The starting design was a 93-residue minibinder against the catalytic portion of a lytic transglycosylase from Ferrimonas. All structures and binding effects described here came from calculation, not experiment.

Target sequence: MRAMKMTLRVLSGGMVLGASALLCDSVVGDTATEPVRRHALSLPEFHADPRSPHQEVEAYARRLVEAYQLDPAKAQRYAGYILESASYSGVPKELIAALIHTESHFRDQAESVVGAIGPAQIMPQVWEPACGDVSEPRTNVLCAGVVLAHYKTRFCEDQFAPYACALSHYNVGPGNLVRKPNRSRAAANRYLTKMSRALAAYDEYVLDQHFPRRPEQRITQ

Starting binder: MELAEKVAEKLLEEYYIDSLEFEEEDDIIYLYITSNGVKGFMVIDLDAEDDDDSAFIFFEANGRVSFHPLSYERTEDELEITFPNGDELTVEL

Here is the predicted structure of the unmutated complex.
């Protein structure tokens, strides 16, 4: 089996010659002067209204029960952990929830044969210096956000799909996509498929809004 | 013609897509789809032992993400891919 990479492109418009002055001045100037309002876009829902943080956790816990059929008391705890982790790391809460479902099915004390522990399956010898005591479920979930944000920023910002890249590194370990690319990509793809089921149980898909299907065509001459 | 290329061409026929890159390695098809500011990363593992672990599409736009499983059925003559909304893409082998 040979690996081959090819590009098929559909150009959406023509190029107009003579745009050099408009391109240099308007594009650079507008982009450079854009206000720093991105802090508002990163505002976590957990911090959006300090008068209702308990209500936000309760609402999110009900969503977790619906998506993953969790015991309500467990859902309440994990709703708090996930909202805090998302707020701290900037990682979407739905991604953290799906990751915990995929890694442990929300088990507080899961342990793998290679020493990964807790709901997010954190390797303690690697991450405890940055995260603290990951044997505690709250700290473990916080660390999941920290790890994903770190991989996204360190390895994935220039990739086609930065969060898919970060999740791949999360599953296979960051060196393995370089050292063992074929085996590591296949393992990562299975992990991403499992993540897709966990997230689809949680998130509504709108394919037609992303790239619409062409209407059925009749042949015309 | 490589199977990934046939899938890519069928996608371009059936959907409004601005650009599409593809690759194929060890019976795994990778598609890199851009349309209307949205990136679609699509993977189909034709050699997977468990069909439930074999295909997905990932969307990423402006820091928002969504992930969805795909299903497929391969016969001697066709590959049929089913999207989460029920759309079917049939590719002749």

The binder laid its strands against the target's helices. Its F41 and F58 covered the area around target A161 and A164, while F56 and F67 met a largely nonpolar helical face that included target L192. Binder F59 lay against target L207 and F211. The end of the binder's first helix and the following loop, L12 to Y16, made backbone hydrogen bonds with target P212 and R214. Around the edges, acidic binder residues paired with target R185, R197 and R213.

Each candidate added mutations to the best binder so far, called the reference, and was compared with it.

## Candidate 1: Y30F and I33L

This pair was predicted to be harmful, and the starting design remained the reference. On the binder's second strand, F30 still rested against target R185 but lacked the hydroxyl for tyrosine's hydrogen bond to target N189. L33 touched target F211, as isoleucine had. Elsewhere, binder D53 lost its salt bridge to target R197, and binder N85 its hydrogen bond to target D208. The decline could not be assigned to either mutation alone.

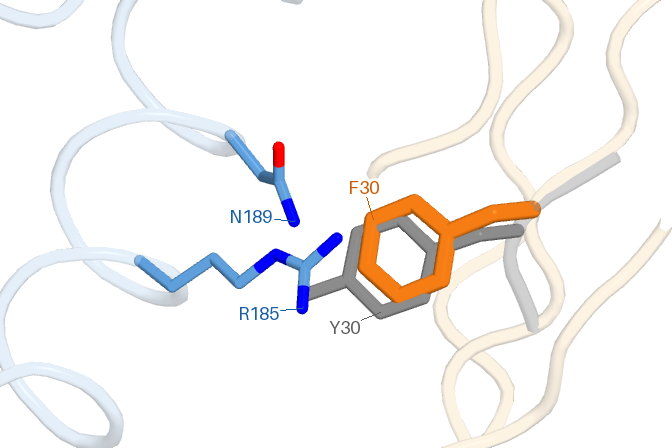
Y30F near target R185 and N189, with the old side chain in gray, the new one in orange and target residues in blue. Only one of the repeated predictions is pictured each time, with dashes for its possible hydrogen bonds; the text follows the consensus of the predictions, so the two can differ.

## Candidate 2: D53P and F67M

Computed binding went up with these mutations. The loop proline gave up aspartate's salt bridge to target R197. On the fifth strand, M67 kept phenylalanine's contacts with target L192, M195, S196 and L199, though not L167. Binder A55 gained a backbone hydrogen bond to target T193, and binder H68 reached target A200. A flexible methionine and a stiffer loop may have let the binder settle better against this helix. Both mutations were carried into the new reference.

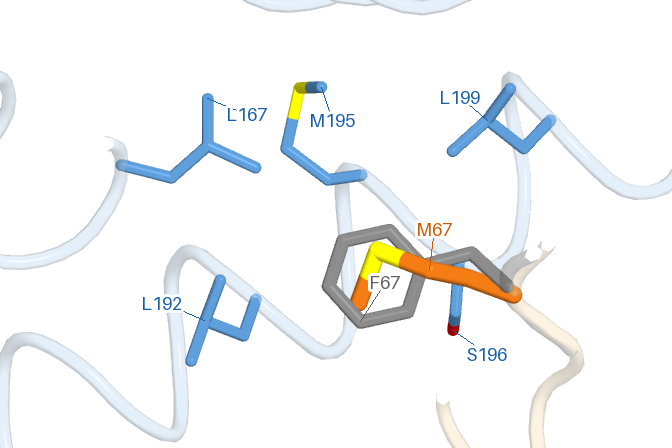
F67M among target L167, L192, M195, S196 and L199.

## Candidate 3: H68Y and D77E

These mutations were predicted to be harmless but brought no gain, so neither was kept. Binder H68 had touched target A200, D203 and Y205. Tyrosine stayed against A200 and Y205 and hydrogen-bonded to the backbone of target E204, suggesting room for a larger ring. Binder loop position 77 made no lasting target contact with either acid.

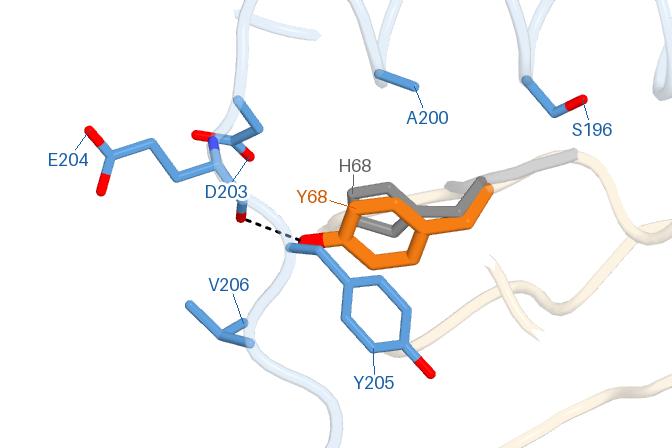
H68Y beside target A200, D203, E204 and Y205.

## Candidate 4: Y15N and Y32K

The calculation strongly disfavored this pair, which was discarded. Binder Y15 had lain against target L207, F211 and R213, with a backbone hydrogen bond to R214. The pose shifted, and N15 instead met target P35 and R37. Binder L12 and E14 also lost their backbone bonds to target R214, while K32 retained tyrosine's contact with target F160. Asparagine offers little nonpolar surface, so losing the ring at 15 plausibly unseated this segment, although Y32K may have contributed.

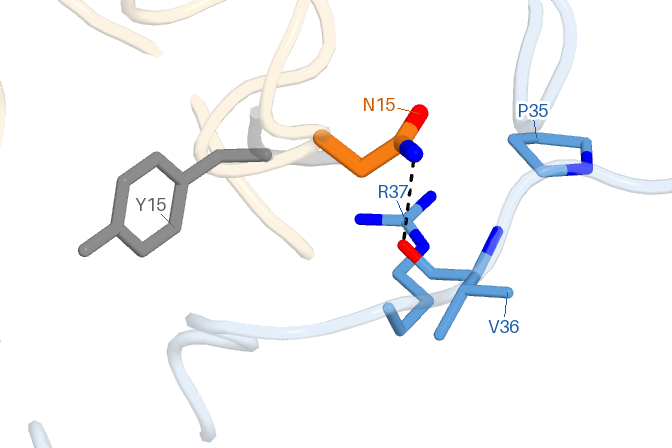
Y15N near target P35, V36 and R37, with the old binder superimposed on the new pose.

## Candidate 5: Y16E and H68Y

Computed binding stayed about level, and the reference stood. In the binder's loop, E16 lost tyrosine's contacts with target R213 and P215 but still touched P212 and R214, keeping the backbone hydrogen bond to P212. Binder Y68 again rested on target A200 and Y205. The ring at 16 appeared dispensable.

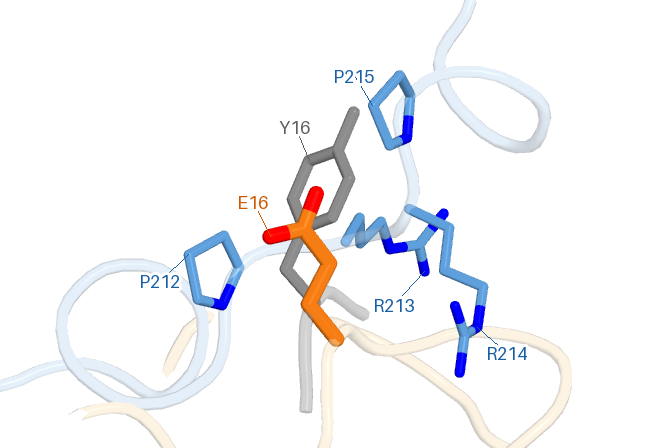
Y16E alongside target P212, R213, R214 and P215.

## Candidate 6: E60D and P69I

Together these were predicted to destabilize the complex severely, and both were dropped. Binder E60 had only grazed target A161, P162 and Y163, and the shorter aspartate just brushed P162. Binder I69 touched target S196 and R197, as proline had. These local changes explained little, but the pose moved, undoing the bond from binder A55 to target T193 and the contact of binder H68 with target A200. Proline may have held the fifth strand in a useful shape, though it was never changed alone.

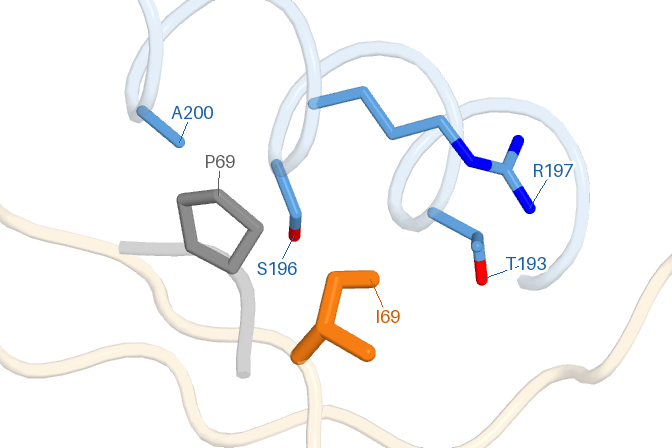
P69I next to target T193, S196, R197 and A200.

## Candidate 7: Y30T and P84M

The calculation was indifferent to this pair, and the reference was unchanged. Binder T30 lost tyrosine's contacts with both target R185 and N189. In a binder loop, the longer M84 added target A200 to proline's contact with Y205. Unless one change offset the other, the hydrogen bond from Y30 mattered little, making it a doubtful explanation for candidate 1.

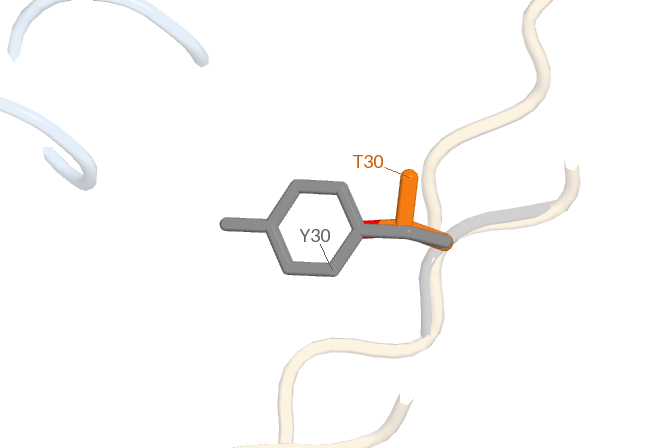
Y30T with no target residue close enough to draw, and the old binder superimposed on the new pose.

## Candidate 8: Y16P and E88R

Both mutations together were predicted to be neutral and were not retained. Proline has no backbone NH to donate, and binder P16 lost the hydrogen bond to target P212, touching only R214. Even that backbone bond thus seemed optional. On the binder's last strand, R88 kept glutamate's hydrogen bond to target R213. That bond used the binder's backbone, which probably explains why the charge reversal was tolerated.

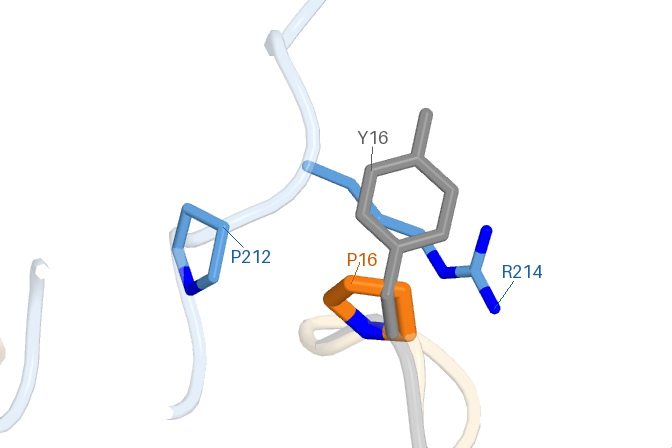
Y16P near target P212 and R214, with the old binder overlaid on the new pose.

## Candidate 9: E23M and D52F

Computed binding hardly moved, so the reference stayed. On the binder's first strand, M23 exchanged a salt bridge with target R185 for contact with target L8. The pose shifted, and binder D26 paired with R185 instead. In the binder's loop, D52 had only skimmed target R190, whereas F52 spread across R190, T193, K194 and R197. Those residues are polar, which may be why the added nonpolar contact brought no net benefit.

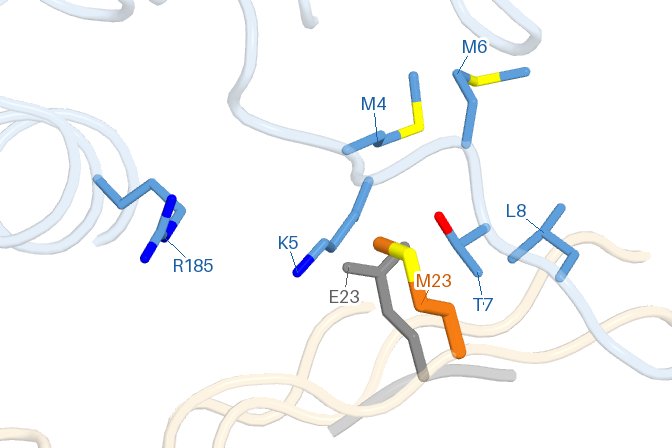
E23M near target residues M4 to L8 and R185.

## Candidate 10: F58M and E60Q

This pair on the binder's fourth strand was predicted to stabilize the complex. F58 had touched target A161, Y163 and A164, but methionine touched only A164. Binder Q60, like glutamate, made only faint contact with target P162 and Y163. The pose shifted, binder K39 lost its hydrogen bond to the backbone of target F160, and binder R64 gained a salt bridge with target E94. Removing a rigid ring and a negative charge may have allowed a better seating, though their effects were not separated. This candidate became the reference.

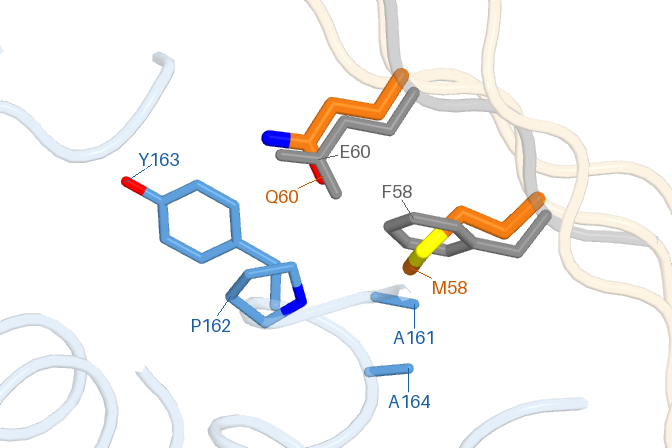
F58M and E60Q facing target A161, P162, Y163 and A164.

## Candidate 11: K39Y and H68D

Computed binding went down, and the pair was rejected. On the binder's third strand, Y39 kept lysine's contact with target F160. Binder H68 had rested on target A200, E204 and Y205, but aspartate made only glancing contacts there. Binder R64 also left target E94 for Y205. Since tyrosine had been tolerated at 68, a plausible reading was that this site suited a ring better than a short acid near target D203 and E204. An effect of K39Y could not be excluded.

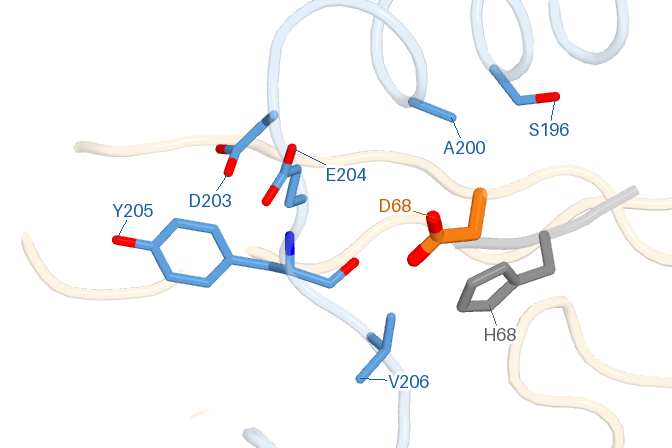
H68D near target A200, D203, E204 and Y205.

## Candidate 12: Y16E and H68Y

Tried again on the newer reference, this pair was predicted to be harmless and no more, and was set aside. Binder E16 kept the backbone bond to target P212 but otherwise touched only R214. Binder Y68 preserved histidine's contacts and added a hydrogen bond to the backbone of target E204. As in candidate 3, the extra bond came with no computed advantage.

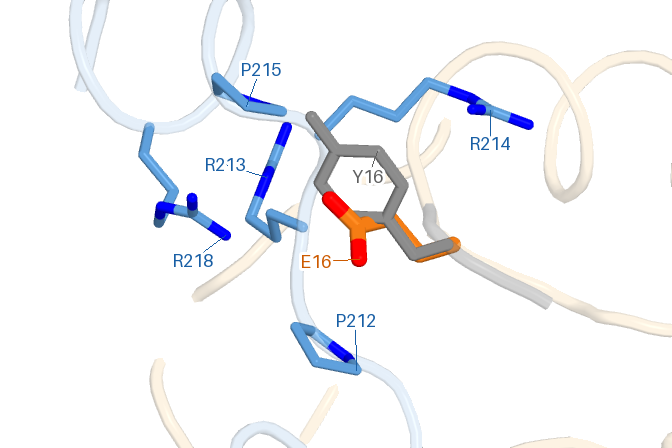
Y16E beside target P212 to P215 and R218.

## Candidate 13: E9K and Y16E

The calculation neither favored nor disfavored these mutations, and the reference held. Position 9, in the binder's first helix, had no stable target contact with either charge. Binder E16 again kept its backbone bond to target P212 while losing contact with R213 and P215. Despite the neighboring target arginines, an acid here gave no evident benefit.

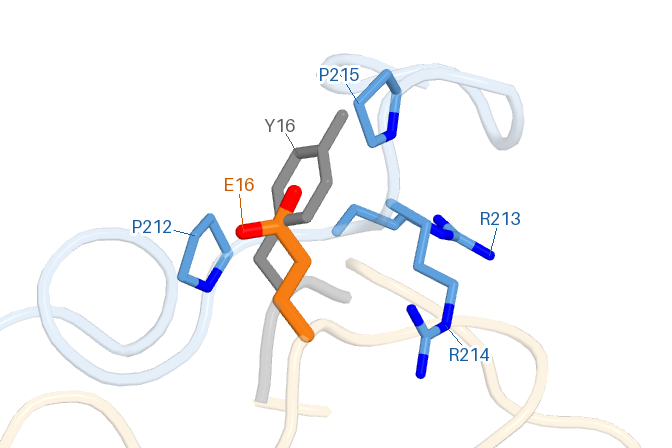
Y16E next to target P212, R213, R214 and P215.

## Candidate 14: K39R and E88L

These changes left computed binding essentially unchanged and were not adopted. Binder R39 stayed against target F160 and added a hydrogen bond to its backbone, a natural role for arginine's guanidinium group. Binder L88 lost the backbone bond to target R213 and scarcely touched it. The two effects either canceled or were both minor.

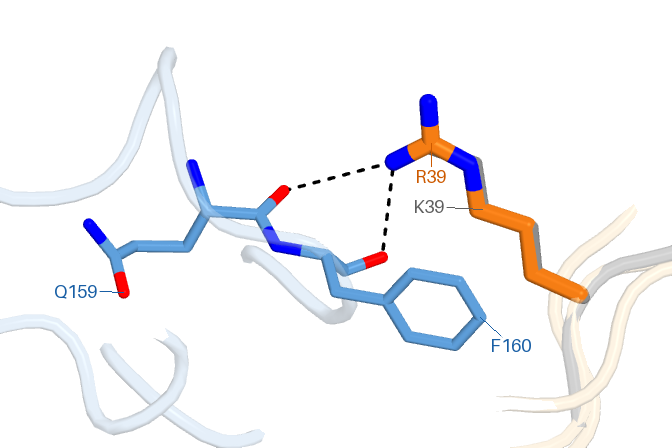
K39R near target Q159 and F160, with the old binder overlaid on the new pose.

## Candidate 15: E14Y and E21Q

No appreciable effect on binding was predicted, and the reference was retained. Binder Y14 lost glutamate's salt bridge to target R213 and its contact with Q217, but preserved the backbone bond to R214. On the binder's first strand, Q21 replaced a salt bridge to target K5 with hydrogen bonds to K5 and T7. Neither charge pair seemed essential, perhaps because water competes well for such polar groups.

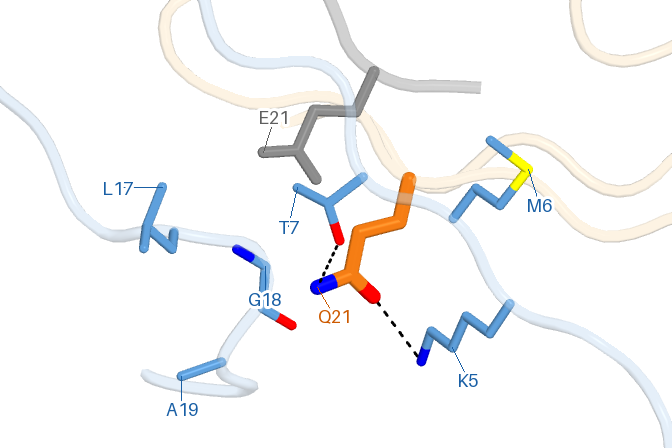
E21Q near target K5, M6 and T7.

## The final design and the target's preferences

The best design was candidate 10, carrying D53P, F67M, F58M and E60Q. It had a confidently modelled interface and was predicted to bind better than the start.

Final binder: MELAEKVAEKLLEEYYIDSLEFEEEDDIIYLYITSNGVKGFMVIDLDAEDDDPSAFIMFQANGRVSMHPLSYERTEDELEITFPNGDELTVEL

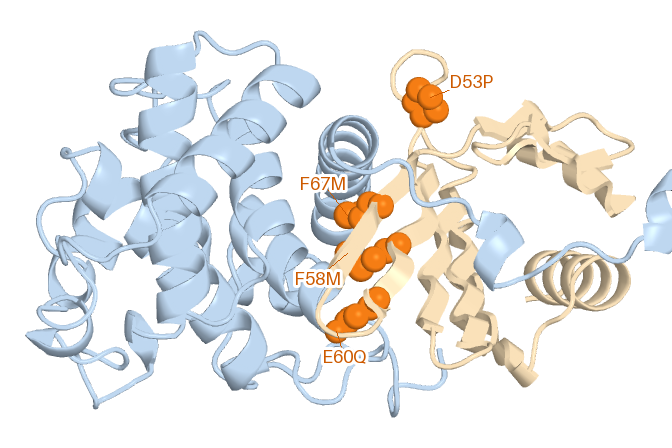
The final complex, with the target in pale blue, the binder in pale orange and side chains that differ from the start as orange spheres.

The predictions favored a binder with nonpolar side chains along its central strands, including methionine at 67 against target L192, M195 and L199, and at 58 against target A164. These came with proline at 53 and glutamine at 60, respectively, so the support applies to the pairs. Binder F41, F56 and F59 supplied aromatic contacts around target F160, L192 and F211, and R64 paired with target E94 and D203, though none was mutated.

The predictions also favored keeping Y15 and the nearby backbone bonds to target R214, proline at 69, and histidine or tyrosine at 68. The combinations to avoid were Y15N with Y32K and E60D with P69I above all, followed by K39Y with H68D and Y30F with I33L. Binder positions 16 and 88 accepted varied side chains, and added contacts at the edges brought no predicted gain. Overall, the calculation appeared to reward how the binder sat against the target more than how much of it the binder touched.